Fitting a helical minibinder to the ATP synthase epsilon chain

A protein surface made mostly of beta strands poses an awkward chemical problem. On the face of the ATP synthase epsilon chain considered here, valines and leucines lie among acidic and other polar side chains. A binder has to cover the nonpolar groups without stranding the charged ones, which are costly to take out of water. The candidate is a helical minibinder of 76 residues.

Target sequence: MATMQCDVVSVKESIYSGQVTMLIAKGAGGELGILPGHAPLVTLLQPGPIRVQLENGTEEIVYVSGGVLEVQPHVVTVLADTAIRADNLDEAAILEARKNAEQLLANQKSDLDSAAALASLSEISGQLETIRKIKNRAL

Starting binder sequence: SEREREARRISILRRLMRLFKALMRGDDEVARRVSEEELEEMLEEFEELSKNPILVRFARRLVERIIEMLRERRRR

Every structure here is computed, and every statement about binding is inferred from those structures, with nothing measured. Each step makes one edit to the binder and compares the result with the current lead, the best design so far. The first lead is the starting design, which the prediction cannot place on the target with confidence.

Step 1 is E6->D, in binder helix 1, and its predicted effect on target engagement is negligible. The edit shortens an acidic side chain by one carbon and keeps its charge. Neither version has a reliable pose, so there are no contacts to compare, and E6 stays.

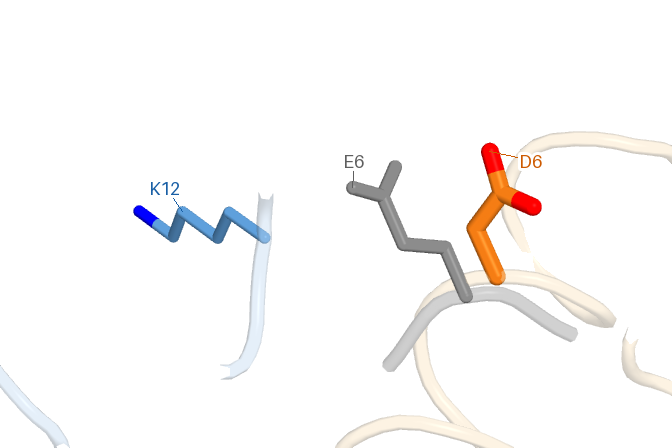
The E6->D edit near target K12, with the old side chain in gray, the new one in orange and target residues in blue. Throughout, dashed lines are the polar contacts of just the one model drawn; the discussion ignores those that don't recur across predictions.

Step 2, R61->D in helix 4, looks like a wash in the prediction. Reversing a charge is a drastic chemical change, but the binder has no settled position before or after it. The edit is dropped, and the tie says little about what position 61 would need in a formed interface.

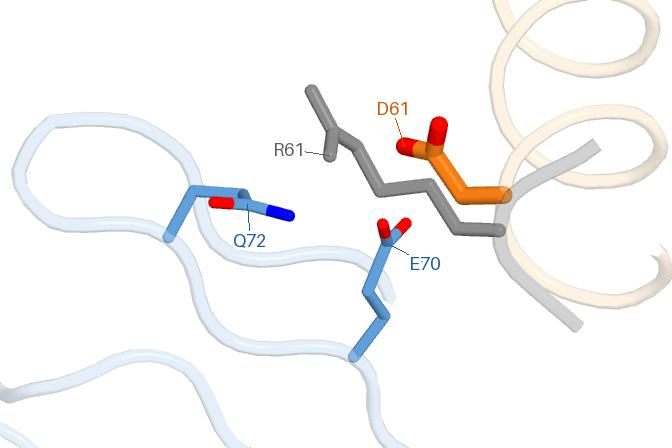
The R61->D edit, with target E70 and Q72.

Step 3 makes I10->T in helix 1, and this variant is predicted to bind about as well as the current lead. Threonine keeps the branched shape of isoleucine in a smaller, more polar form. The pose remains uncertain, and I10 is retained.

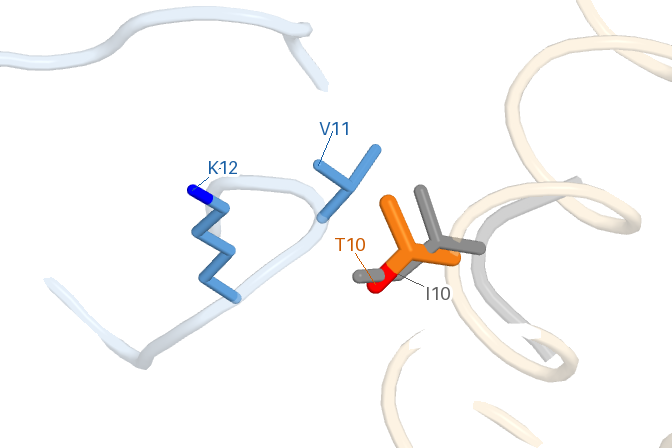
The I10->T edit, with target V11 and K12.

In step 4, I54->M in helix 4 leaves modelled engagement about where it was. A flexible nonpolar chain replaces a branched one, and still no dependable complex appears. The starting design remains the lead.

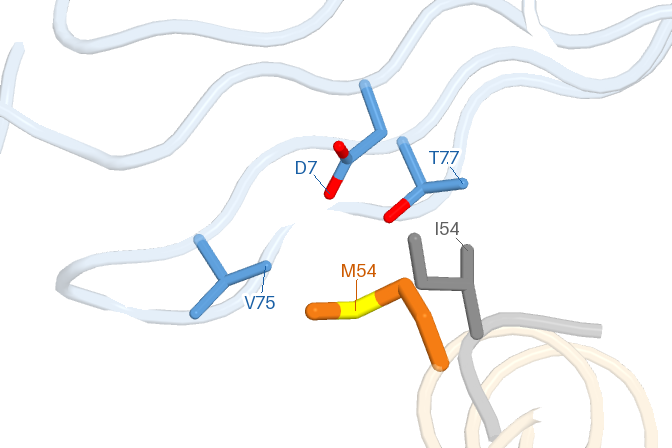
The I54->M edit, with target D7, V75 and T77.

Step 5, F20->V in helix 1, comes out of the prediction as a draw. Trading this aromatic ring for a small aliphatic group does not help the binder find a definite position, so F20 stays.

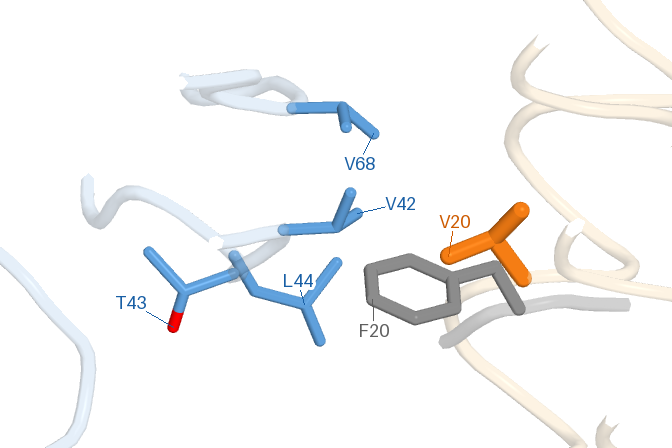
The F20->V edit, with target V42, T43, L44 and V68.

Step 6 makes F58->V in helix 4, and the variant is a stronger predicted binder than the current lead. A confident pose now emerges, with V58 resting against target T77 and L79. A plausible reading is that the ring is too bulky to let the helix settle on the strand, whereas valine fits the space. The edit is carried forward, and later edits can be read against a defined interface.

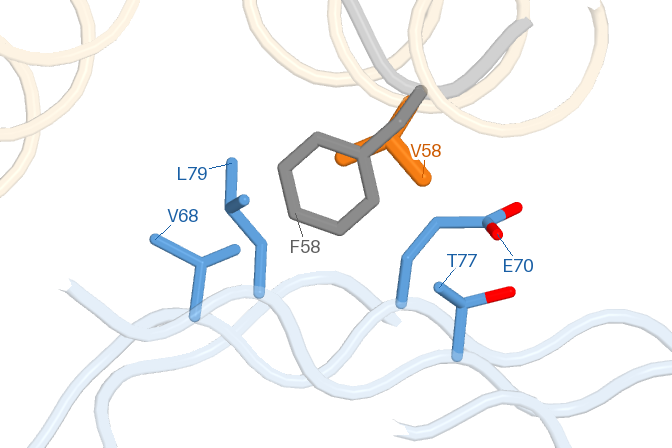
The F58->V edit, with target V68, E70, T77 and L79.

In step 7, R61->E reduces predicted engagement. In the current lead, R61 lies against target V42 and E70 and forms a salt bridge with E70. Glutamate would replace that attraction with repulsion, which probably explains why the confident pose disappears. The similar reversal in step 2 had no defined interface to disrupt. R61 is kept.

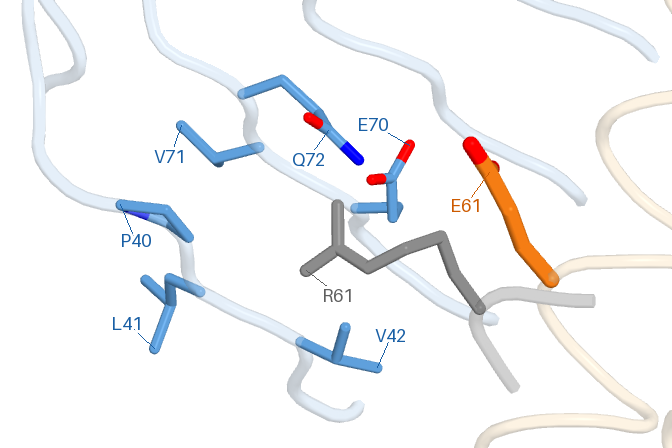
The R61->E edit, with target P40, L41, V42, E70, V71 and Q72.

Step 8, I10->M, looks like a step backward in the model. I10 touches target V11 and K12, and with methionine the binder can no longer be placed reliably. The contacts do not reveal why, but nonpolar character alone is evidently not enough here. The edit is discarded.

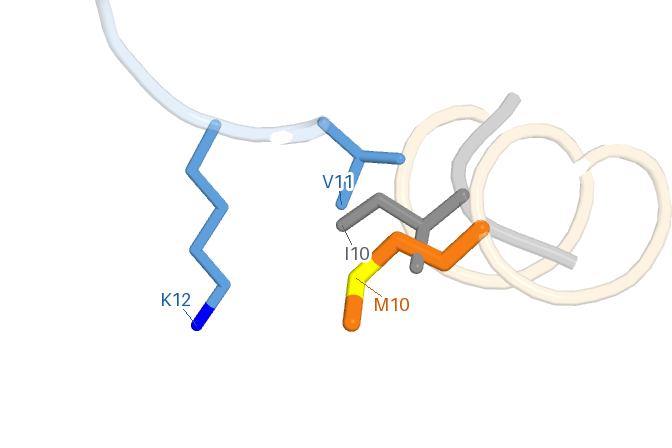
The I10->M edit, with target V11 and K12.

Step 9 makes I54->Y, giving a weaker predicted binder than the current lead. I54 sits against target D7, and with tyrosine there is no trustworthy pose. A large, rigid ring may not fit where the helix meets this strand. I54 stays.

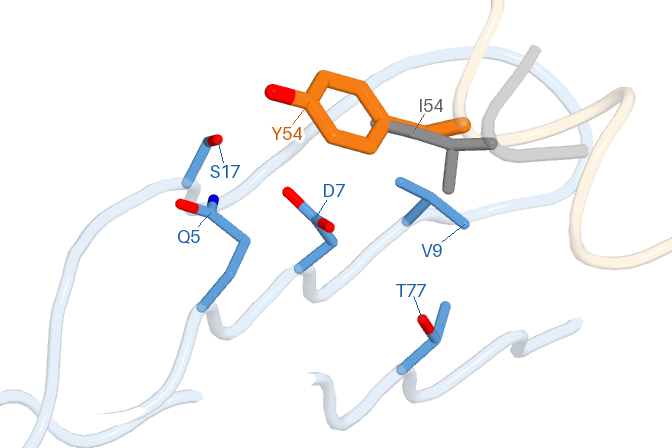
The I54->Y edit, with target Q5, D7, V9, S17 and T77.

In step 10, R57->K in helix 4 has little effect on computed engagement. R57 forms salt bridges with target D7 and E70 and a hydrogen bond to T77. Lysine keeps only the bridge to D7, while binder M17 gains contact with target D81. The tie suggests that a positive charge near D7 matters more than arginine's additional partners. The lead keeps R57.

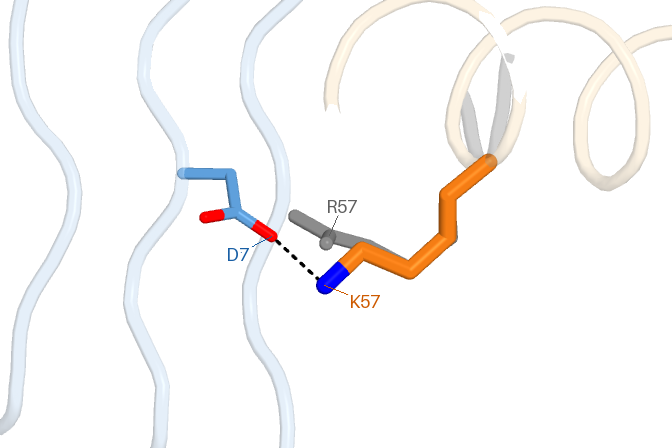
The R57->K edit beside target D7, with the old binder laid onto the new pose.

Step 11, M24->V in helix 1, looks like a large improvement in the prediction. Both the old and the new side chain lie against target L44, and binder M17 again picks up target D81. That contact also appeared in step 10 without benefit, so the contacts alone do not explain the size of the gain. Valine may cover L44 with less bulk and less flexibility to give up. The design carrying F58->V/M24->V becomes the current lead.

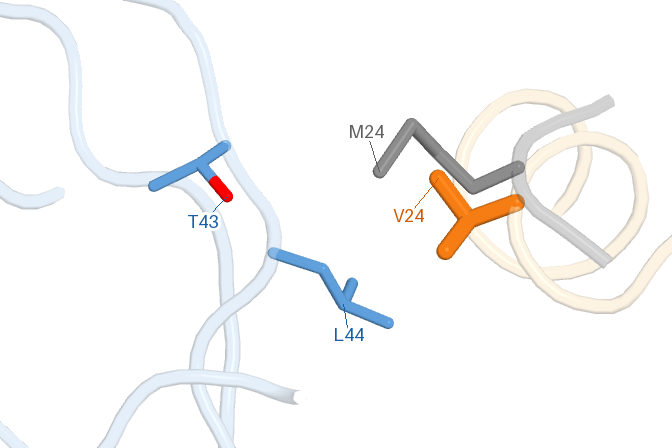
The M24->V edit, with target T43 and L44.

Step 12 tries I54->Y on this new lead, and the variant is predicted to be a far weaker binder. A pose survives, but the tyrosine only grazes target D7, against which isoleucine sits snugly. Binder R14 also loses its close approach to target K12, a like charge, yet any relief from that is not enough. With step 9, this points to a poor fit for the ring, and I54 is retained.

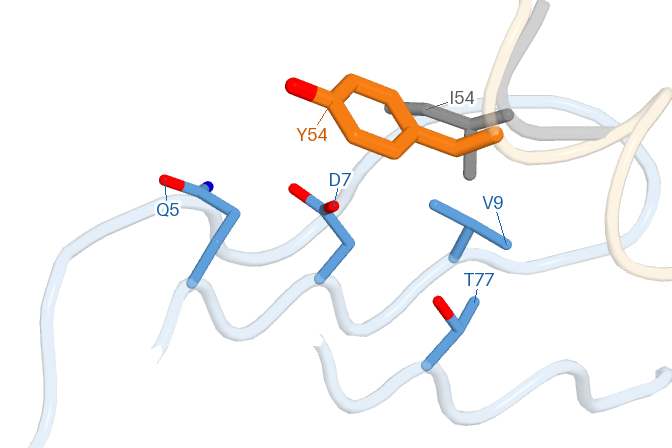
The I54->Y edit, with target Q5, D7, V9 and T77.

In step 13, I54->K lowers modelled engagement. Lysine keeps the contact with target D7 and adds a salt bridge to it, so the contacts alone would suggest a gain. One possible explanation is that the ion pair does not repay the cost of partly burying a charge and losing isoleucine's compact shape. The edit is not kept.

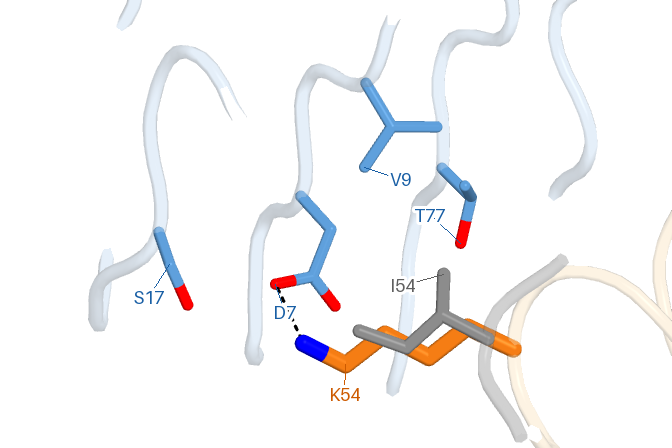
The I54->K edit, with target D7, V9, S17 and T77.

Step 14, L55->F in helix 4, is a large setback in the prediction. Leucine only brushes target V9 and L79, whereas phenylalanine presses on V9, S10, V11 and L79, and binder R57 gains a salt bridge to target D7. More contact need not mean a better fit, and the ring may be forcing its way into a space too shallow for it. L55 stays.

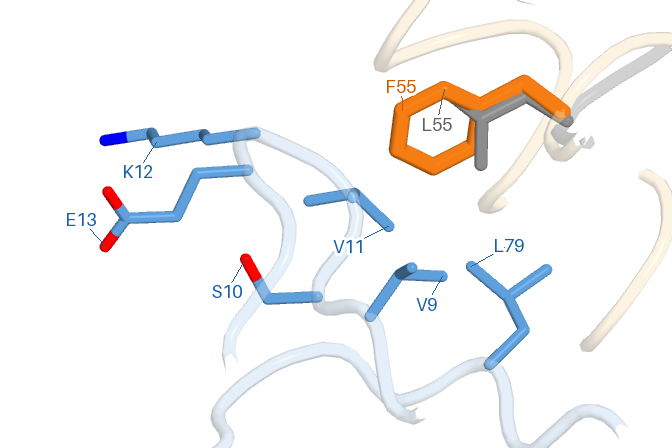
The L55->F edit, with target V9, S10, V11, K12, E13 and L79.

Step 15 makes K21->F in helix 1, and this variant is expected to bind far more weakly than the current lead. Lysine lies against target L44, and the ring extends that contact to G67 and V68. Elsewhere, binder L55 gains target V9 while binder R61 loses target V42. The ring may disturb the seating of the helices, and it also removes a positive charge facing a largely acidic site. K21 is retained.

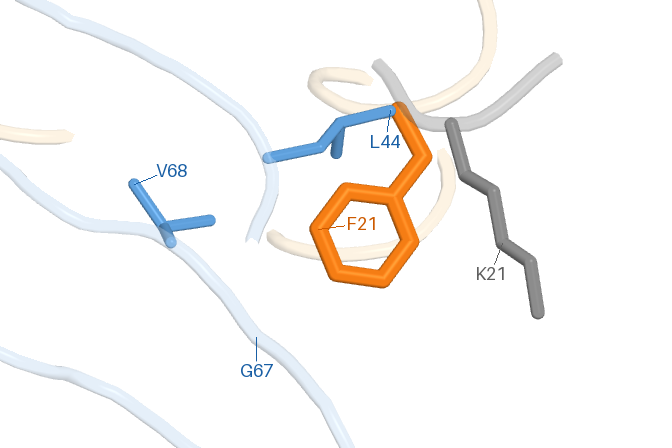
The K21->F edit, with target L44, G67 and V68.

In step 16, I10->E improves predicted engagement. Glutamate gives up the contact with target V11 and stays against K12, and the pose shifts. Binder F20 moves from target T43 to E70, and binder K21 reaches target G67 and V68. Binder R14 loses both its salt bridge with target D81 and its unfavorable closeness to K12.

An acid beside a lysine is chemically reasonable, and it is something that neither threonine nor methionine offered at this position. No salt bridge from E10 is seen, however, so the gain may come as much from the overall reseating. The edit joins the lead.

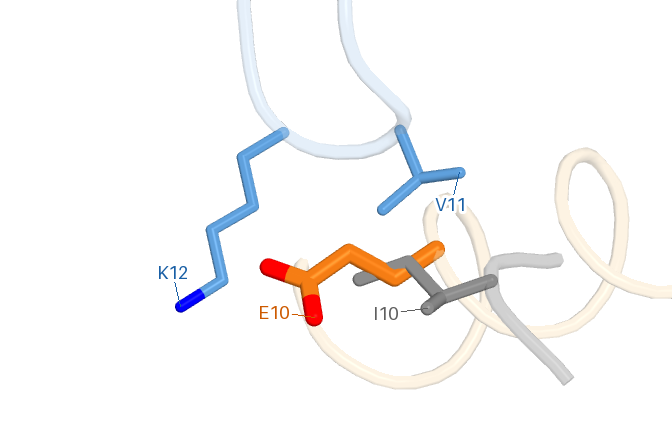
The I10->E edit, with target V11 and K12.

Step 17, R57->E, looks like a large step backward in the model. In the current lead, R57 forms a salt bridge with target D7 and a hydrogen bond to target S17. With glutamate, the pose is no longer confident. Since lysine was tolerated in step 10, the likely requirement is a positive charge facing D7. R57 stays.

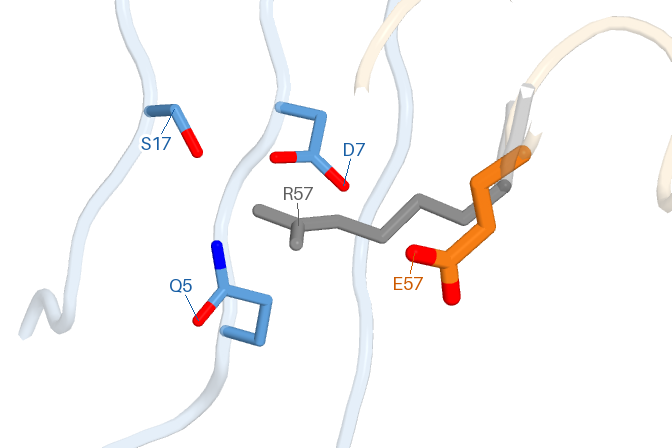
The R57->E edit, with target Q5, D7 and S17.

Step 18 makes N52->S in a binder loop, and the variant is about equal to the current lead in predicted binding. Asparagine only skims target S14, and serine makes no consistent contact. So light a touch appears to contribute little, and the lead is unchanged.

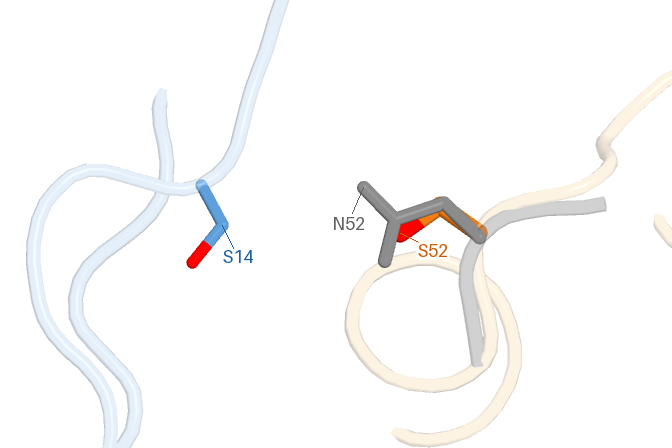
The N52->S edit, with target S14.

In step 19, R14->F in helix 1 sharply reduces computed engagement. Both side chains lie against target V11, but the pose shifts. Binder E10, L13 and F20 gain target V11, L79 and T43 respectively, while binder M17, F20 and K21 lose target A80, E70 and G67. The ring seems to undo part of the seating reached in step 16, though the loss of charge may also matter. The edit is discarded.

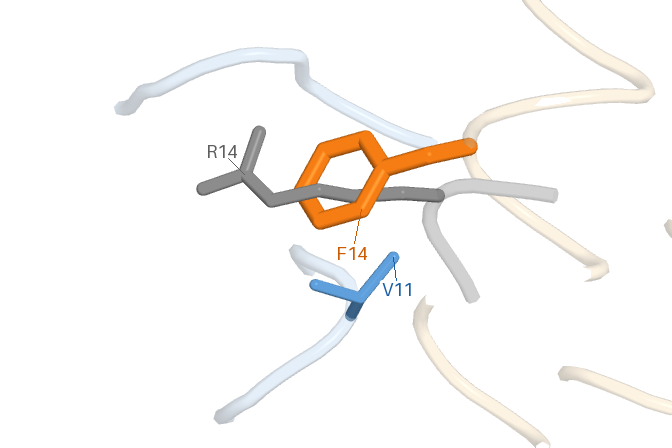
The R14->F edit, with target V11.

The best design overall carries I10->E/M24->V/F58->V. It is predicted to bind far better than the starting design, and its modelled interface is confident.

Final binder sequence: SEREREARRESILRRLMRLFKALVRGDDEVARRVSEEELEEMLEEFEELSKNPILVRVARRLVERIIEMLRERRRR

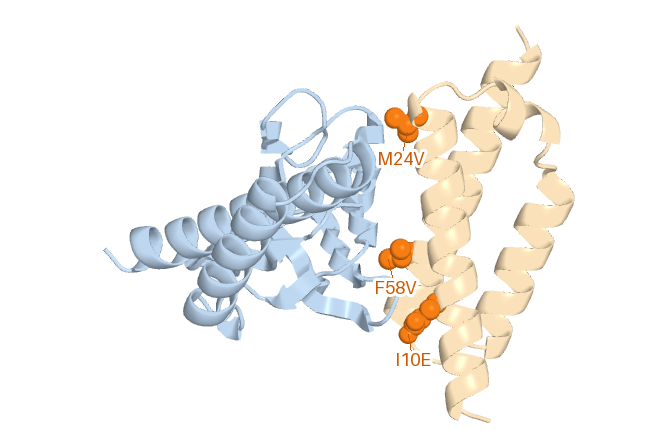
The whole final complex, with the target in pale blue, the binder in pale orange and the side chains that differ from the start as orange spheres.

The predictions favor a binder that covers this site with compact nonpolar side chains and meets its acids with well-placed positive charges. On helix 4, they favor valine at 58 over target D7, V9 and T77, isoleucine at 54 against D7, S14 and S17, and leucine at 55 against V9 and E13. Position 57 wants arginine or lysine facing target D7. Position 61 favors arginine, which pairs with target E70 in an earlier pose and with D7 in the final one. Binder L62 on target L79 and binder R65 on target V42 and E70 complete this side, though neither is tested by an edit.

On helix 1, the predictions favor valine at 24 over target V42 and L44, glutamate at 10 beside K12, and arginine at 14 against V11. They also favor lysine at 21, which runs along target L44, G67 and V68 and forms a salt bridge with D81. Binder L13, M17, F20 and R25 add packing on target V11, L79 to D81, V42 with V68 and E70, and L44 respectively, although their individual worth in this pose is untested.

The things to avoid are acids at binder positions 57 and 61, lysine at 54, methionine at 10, and aromatic rings at 14, 21, 54, 55 and 58. In these models, an extra contact or salt bridge is no guarantee of a gain, and what seems to count is whether the side chain lets both helices settle on the strands.